The binder, an antibody Fv, covers a surface of a YtkA-like domain-containing protein made mostly of strands, together with a turn between two of them and a short helical segment. Nonpolar side chains lie there among charged and polar ones. All structures and binding outcomes here are computed predictions, not measurements.

Target sequence: MARPMDVEITLMDGTKAFIPQDVFNRGNIPEKPEAVIGNAVKGSGSPVFRVNTSADMNGEWEFVVAQNILKFKVTYK

Starting design: VH: QVQLVQSGAEVKKPGASVKVSCKAFGYTSKNDPTHWVRQAPGQGLEWVGWINLDDGLINYAQKFQGRVTMTRDTSISTAYMELSRLRSDDTAVYYCARPLSFLRGFAIWGQGTMVTVSS VL: DIQMTQSPSSVSASVGDRVTIACRASESVINLLNWYQQRPGKAPQLLIYAANNLQSGVPSRFSGSGSGTDFTLTINSLQPEDFATYYCQQFANRTMTFGGGTKLEIK

A model of the two together, with the target as the first chain:
Amino acid sequence: MARPMDVEITLMDGTKAFIPQDVFNRGNIPEKPEAVIGNAVKGSGSPVFRVNTSADMNGEWEFVVAQNILKFKVTYK
Amino acid sequence: QVQLVQSGAEVKKPGASVKVSCKAFGYTSKNDPTHWVRQAPGQGLEWVGWINLDDGLINYAQKFQGRVTMTRDTSISTAYMELSRLRSDDTAVYYCARPLSFLRGFAIWGQGTMVTVSS
Amino acid sequence: DIQMTQSPSSVSASVGDRVTIACRASESVINLLNWYQQRPGKAPQLLIYAANNLQSGVPSRFSGSGSGTDFTLTINSLQPEDFATYYCQQFANRTMTFGGGTKLEIK
């Protein structure tokens, strides 16, 4: 099964948010964050992500456009 | 909630450097970026760049690449902007500003720091 | 860099008037455009974020519209305290480009 991880994104304005891990485990098939985010940025995947202000998903929710992602960081637990 | 307090006015000669500080109060702001915006007398707003206090990641406007350096001291919740090789057209009020949430614009502004560059 | 063009550069109007200020981006910014008000001698204040969302504490006479490249700030029933300069700003890419500003003068 997929190893627990936090996927933190930095947006173009320097703010940070977290993509829920289940985005990278569709149908119990693990997907690499760089593949999913990379496809979205180049237009072949989802154009938006639902993100949270907190890694534990207890903050606020927002949708962000994939093209506005400056970088991301994966931290395995 | 959050207040941004900047360092005092500076007078510099051409060729010198200036370092402006921006201290945040009322918050534990590891994840929040500090933006810098300047305004020459009688002119519009010009974005300089941002630094994220958490990881030190920087993003500079192309115009300032090579002359601006942004740093931070997380122990005192302070961001710094240093501009080198000053010229008279760098005379401006320098603001720090922060968004309250991602992609929601600059809701919080410092009071501004006047930097005067004169021969 | 995405260029932001504001028009008009200045406008004179009377209390009670409806004023419109335009902002055009050189390429699509989707809806990632903010509006600021700056009174003389003061720091800018956020009015509108993401094209049409009113910032908390901003009077309802302010509204924003548009998407893509063409955006409008509207002030209904102009008040004396609205004498200020107004700036648009895009957040769509790595640069946070401001428009040149529109100075609103009250007759």

Numbering runs sequentially along each chain, not by an antibody scheme. Binder residues are marked heavy or light, and each round changes the template, the best design so far.

## Round 1

Heavy N31→Q with heavy P33→V is predicted to bind more strongly than the starting design. In CDR-H1, heavy N31 only grazes the target, whereas the longer glutamine packs against target T15 and hydrogen-bonds to the backbone of target K16. Valine keeps proline's contacts with target G14 and T15, while heavy D54 loses both a salt bridge to target K16 and an unfavorable approach to target E8. Both changes enter the template.

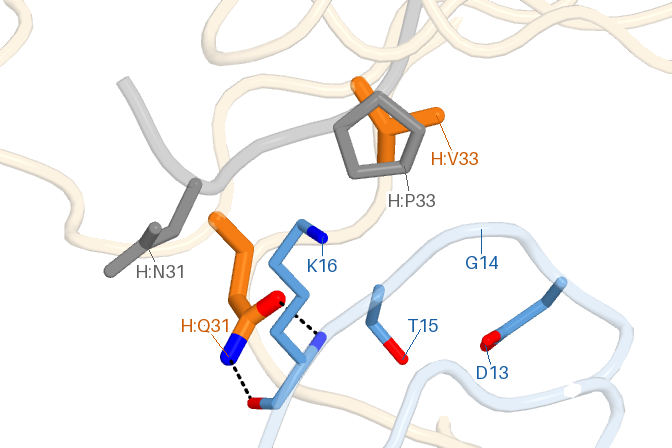
Heavy P33→V and N31→Q beside target G14, T15 and K16, with old side chains gray, new ones orange and target residues blue. Here and below, any dashes link polar atoms that lie close in one sampled model; the text counts only contacts that most of the models share.

## Round 2

The predicted effect of heavy V33→Y with heavy R104→H is a large decrease in binding. In the template, valine rests on target G14 and T15, and arginine pairs with target E62. The variant cannot be placed reliably, so crowding by tyrosine and loss of charge are only possible causes.

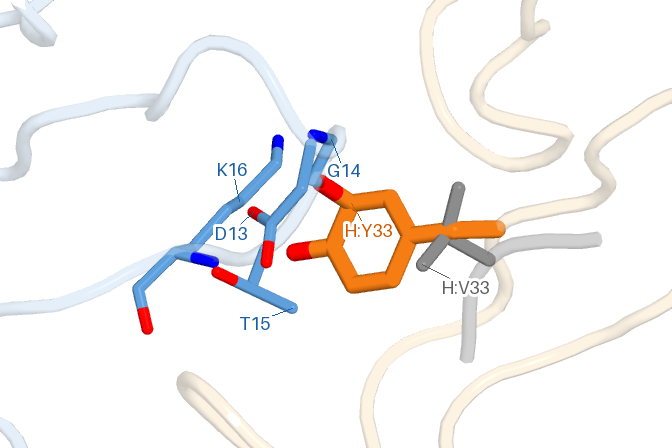
Heavy V33→Y near target D13 through K16.

## Round 3

On this prediction, light N93→S leaves binding about the same. Either small polar residue in CDR-L3 merely brushes target M12, and the template keeps asparagine.

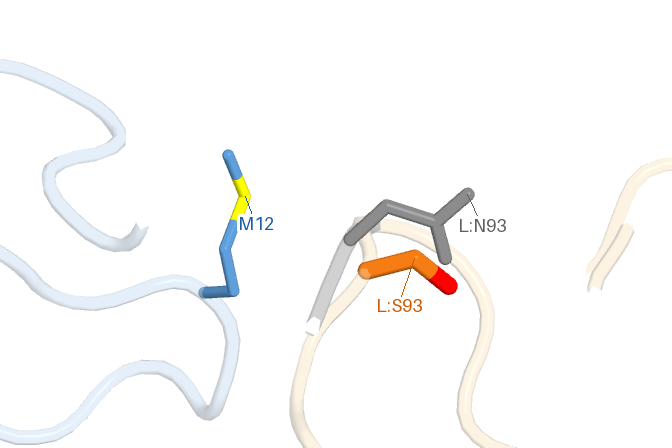
Light N93→S beside target M12.

## Round 4

Together, light L32→Y, F91→T and M96→F sharply reduce predicted affinity. Tyrosine gains packing against target V65 and N68 and a hydrogen bond to the latter, and phenylalanine keeps methionine's contacts with target M12 and D13. However, light 91 loses its backbone hydrogen bond to target N68, and heavy P99 leaves target T15. The new rings may unsettle the fit.

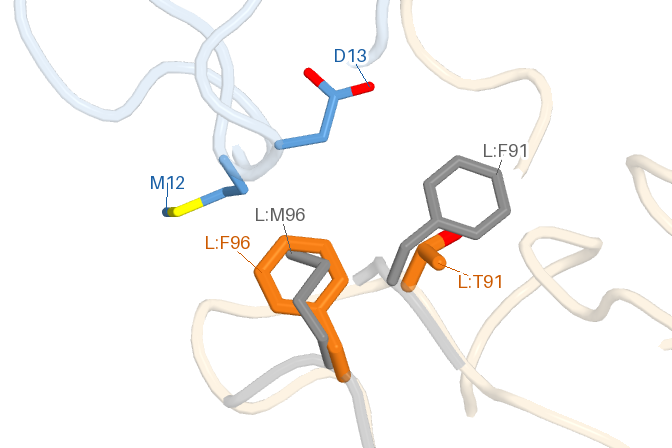
Light M96→F and F91→T with target M12 and D13.

## Round 5

With heavy D55→Q and heavy F102→M, the modelled complex weakens. Neutral glutamine gives up the salt bridge to target K16, although heavy D54 forms one instead. In CDR-H3, methionine keeps phenylalanine's contacts with target L11, A17, V51, T53 and E62 but loses target T15 and V64. Either change could be responsible.

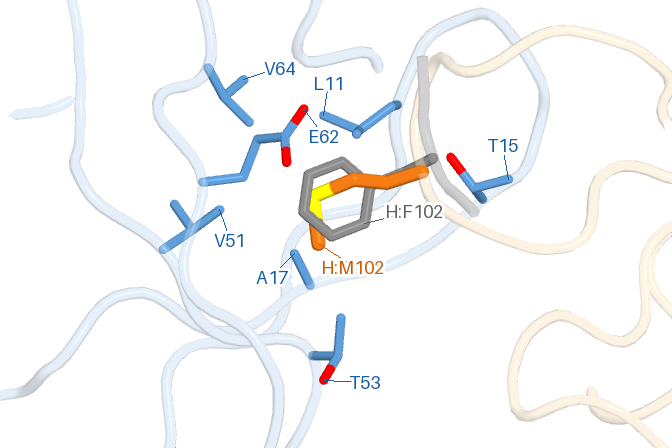
Heavy F102→M among target L11, T15, A17, V51 and V64.

## Round 6

Against the template, heavy V33→Q with heavy D55→E is predicted to bind far more weakly. Glutamine trades packing against target T15 for a hydrogen bond to the target D13 backbone. Glutamate keeps target K16 and adds salt bridges to target K71 and K73, but approaches target E8.

Meanwhile, hydrogen bonds from heavy N52 to target G14 and from heavy L103 to target D13 disappear, as does heavy P99's packing. The new polar contacts seem to come at the expense of the fit around the turn.

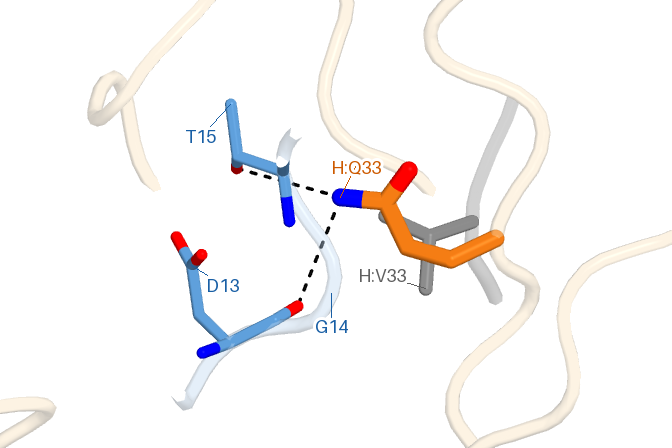
Heavy V33→Q beside target D13, G14 and T15.

## Round 7

For heavy K30→S, the computed change in binding is negligible. Lysine skims target T53 and S54, and serine only the former, suggesting a peripheral position. The template keeps lysine.

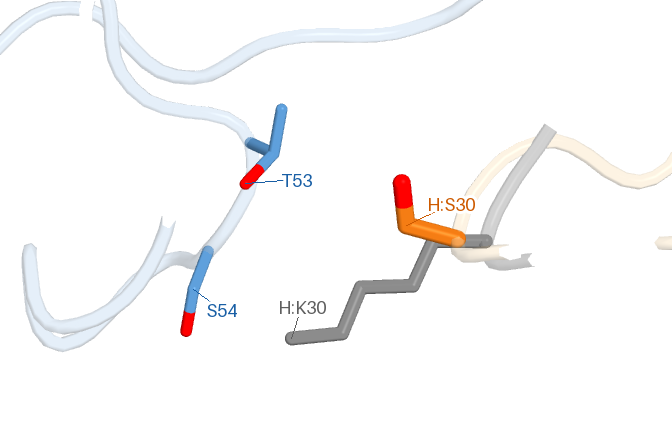
Heavy K30→S near target T53 and S54.

## Round 8

Heavy N52→W is expected to make binding much weaker. This CDR-H2 asparagine hydrogen-bonds to the backbone of target G14. The variant yields no dependable structure, but a bulky indole plausibly cannot fit where the small amide meets the main chain.

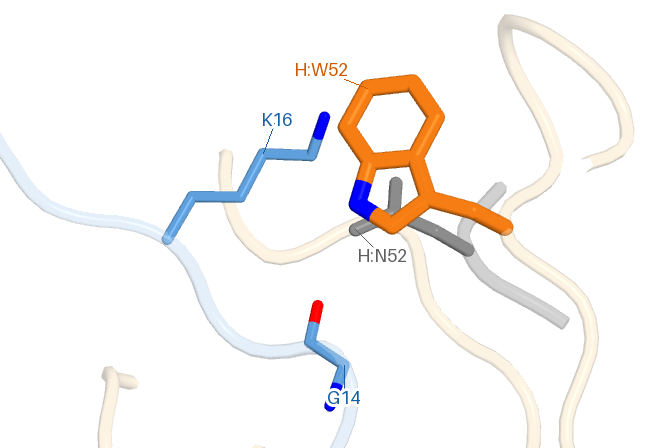
Heavy N52→W near target G14 and K16.

## Round 9

Heavy D55→E with heavy R104→W is strongly affinity-reducing in the prediction. The original residues form salt bridges with target K16 and E62, respectively, and the variant's placement is uncertain. Tryptophan cannot replace arginine's charge, but the glutamate also appears in round 6, so neither can be blamed alone.

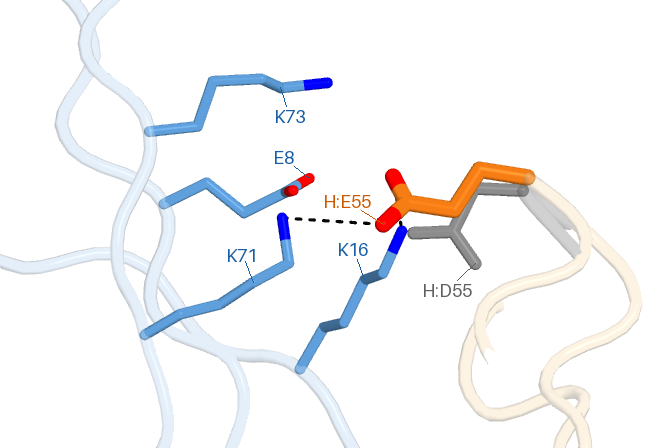
Heavy D55→E among target E8, K16, K71 and K73.

## Round 10

Owing to light I30→Y, A92→F and M96→L, the modelled complex strengthens. Where alanine scarcely reaches the target, phenylalanine packs against target Q67 in the helical segment, and its backbone hydrogen-bonds to target N68. Tyrosine covers target V65 as isoleucine does, and leucine keeps target D13 but releases M12.

Heavy L103 loses its hydrogen bond to target D13 and its contact with target V64. Better coverage of the helix may outweigh these losses. All three changes enter the template.

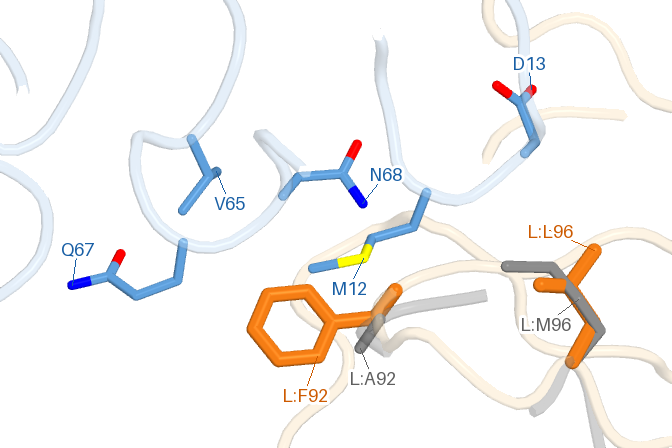
Light A92→F and M96→L with target M12, D13, Q67 and N68.

## Round 11

Light R94→I gives weaker predicted binding than the template. Isoleucine packs against target M12 and L70, which arginine only grazes in this comparison, so the contacts do not explain the result. Losing the positive charge may matter.

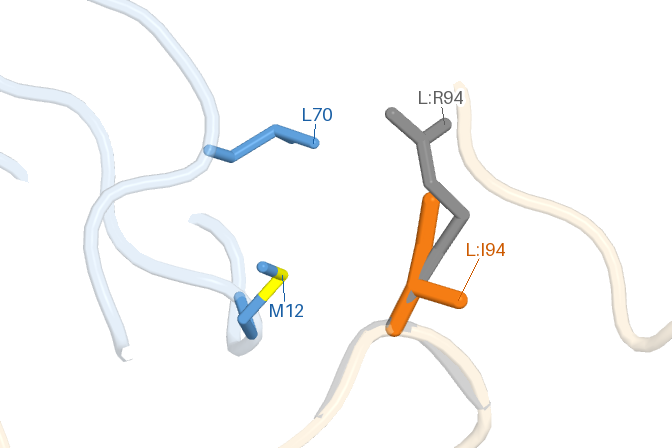
Light R94→I beside target M12 and L70.

## Round 12

For the reversions heavy Q31→N and light F92→A, the prediction is a decrease in binding. Asparagine here retains glutamine's contacts, whereas alanine loses the packing against target Q67 and the hydrogen bond to target N68. Light L96 also leaves target D13. This points toward light F92 as useful, without isolating it.

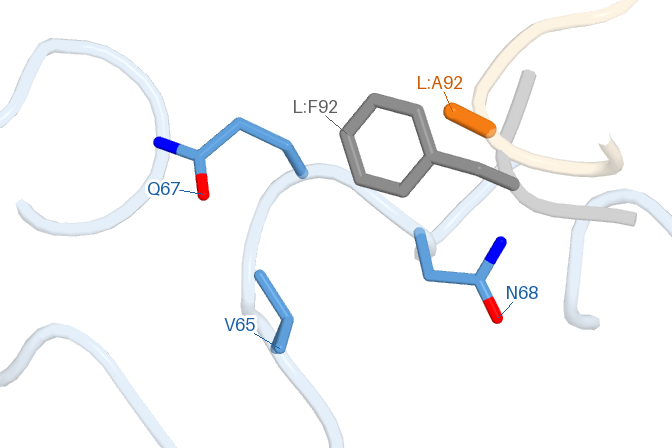
Light F92→A near target V65, Q67 and N68.

## Round 13

On this prediction, heavy Q31→N, heavy V33→P and light Y30→I would make binding weaker. This time asparagine loses the hold on target T15 and the K16 backbone. Proline adds target T15 to valine's contact with target G14, and isoleucine still covers target V65. The shorter amide may reach less reliably, though all three reversions share the outcome.

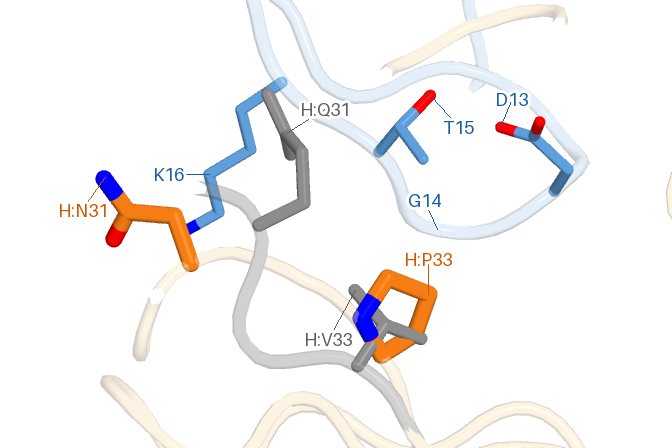
Heavy V33→P and Q31→N beside target G14, T15 and K16.

## Round 14

Heavy F102→H with light Y30→M lowers computed affinity. Histidine gains a hydrogen bond to target E62 but loses target A17, V51 and T53, while methionine preserves the contact with target V65. A polar ring may suit this partly nonpolar patch poorly, although the light change could contribute.

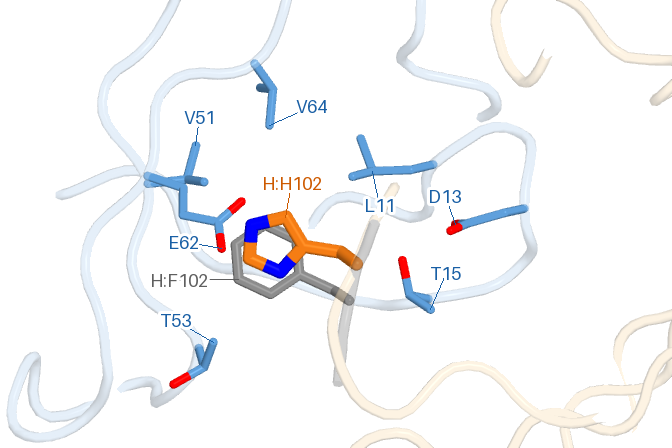
Heavy F102→H among target L11, T15, V51, T53 and E62.

## Round 15

With heavy W50→N, the predicted complex weakens greatly. This CDR-H2 tryptophan hydrogen-bonds to the target M12 backbone and lies against target D13, G14 and L70. No trustworthy arrangement emerges for asparagine, which is probably too small to do both jobs.

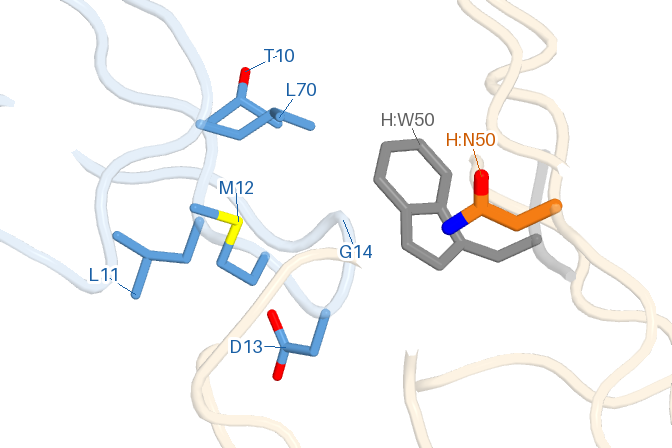
Heavy W50→N near target M12, D13, G14 and L70.

## Round 16

Compared with the template, heavy F102→I is predicted to bind more strongly. Isoleucine keeps target L11, T15, T53 and E62 while giving up A17 and V51, so added contact is not the explanation. A compact, branched, nonpolar side chain may simply fit more comfortably. The change enters the template.

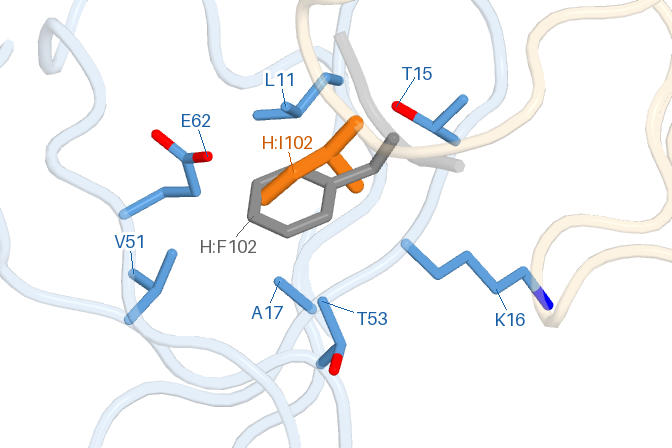
Heavy F102→I among target L11, T15, T53 and E62.

## Round 17

The computed result of heavy W50→D with light Y30→Q is a steep decrease in binding. Glutamine still covers target V65, but aspartate loses tryptophan's hydrogen bond and packing, and only brushes target D13, itself acidic. Given round 15, the missing indole is the likelier cause.

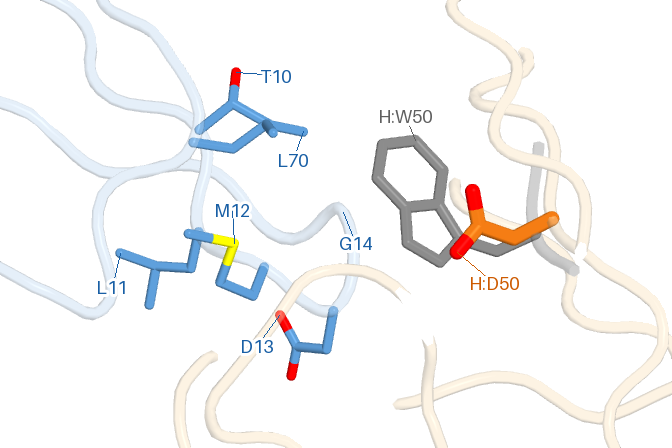
Heavy W50→D near target M12, D13, G14 and L70.

## Round 18

Light L96→N is expected to make little difference to binding. Asparagine exchanges leucine's packing against target D13 for a hydrogen bond to the target M12 backbone, apparently an even trade. The template keeps leucine.

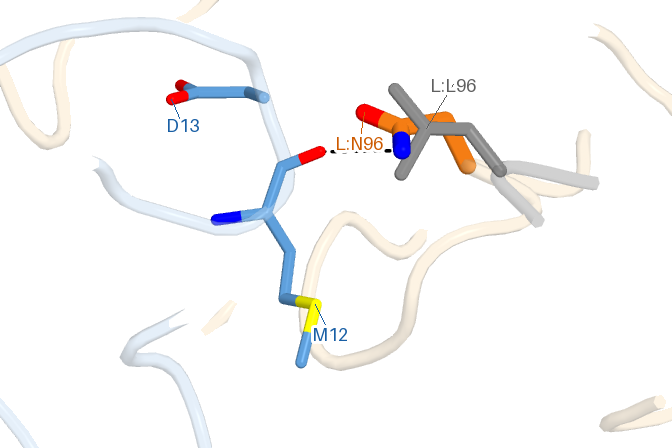
Light L96→N beside target M12 and D13.

## The resulting design

The best design is the template from round 16, predicted to bind far more strongly than the start. It carries heavy N31→Q, P33→V and F102→I, with light I30→Y, A92→F and M96→L.

Final design: VH: QVQLVQSGAEVKKPGASVKVSCKAFGYTSKQDVTHWVRQAPGQGLEWVGWINLDDGLINYAQKFQGRVTMTRDTSISTAYMELSRLRSDDTAVYYCARPLSILRGFAIWGQGTMVTVSS VL: DIQMTQSPSSVSASVGDRVTIACRASESVYNLLNWYQQRPGKAPQLLIYAANNLQSGVPSRFSGSGSGTDFTLTINSLQPEDFATYYCQQFFNRTLTFGGGTKLEIK

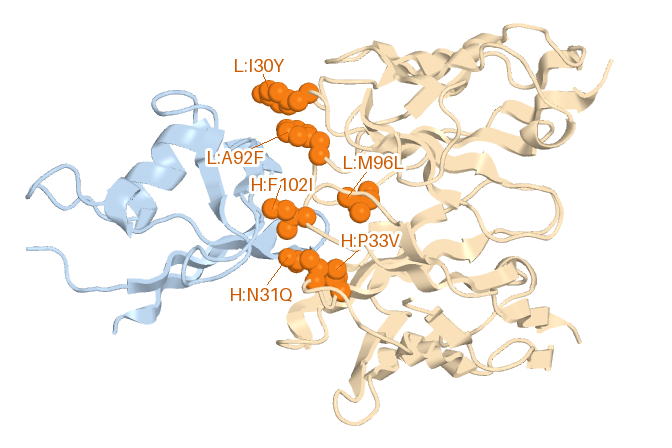
The final complex, with the target pale blue, the binder pale orange and side chains that differ from the start as orange spheres.

The predictions favor a close fit to the target backbone from M12 to K16. Heavy W50 supplies a large ring and a hydrogen bond, heavy Q31, H35 and N52 supply polar partners, and heavy V33 adds compact packing. Nearby, they favor a branched nonpolar residue at heavy 102 against target L11 and T15. The best design also keeps heavy D55 and R104 opposite target K16 and E62, and sets aromatic light Y30, F91 and F92 along target V65, Q67 and N68, although support for these comes from combined changes.

The clearest things to avoid are shrinking heavy W50, putting bulk at heavy 52 and replacing light R94 with isoleucine. Combinations that enlarge heavy 33 or remove either salt bridge are also disfavored, while heavy 30 and light 93 tolerate serine and light 96 tolerates asparagine. Extra contacts alone do not ensure stronger predicted binding.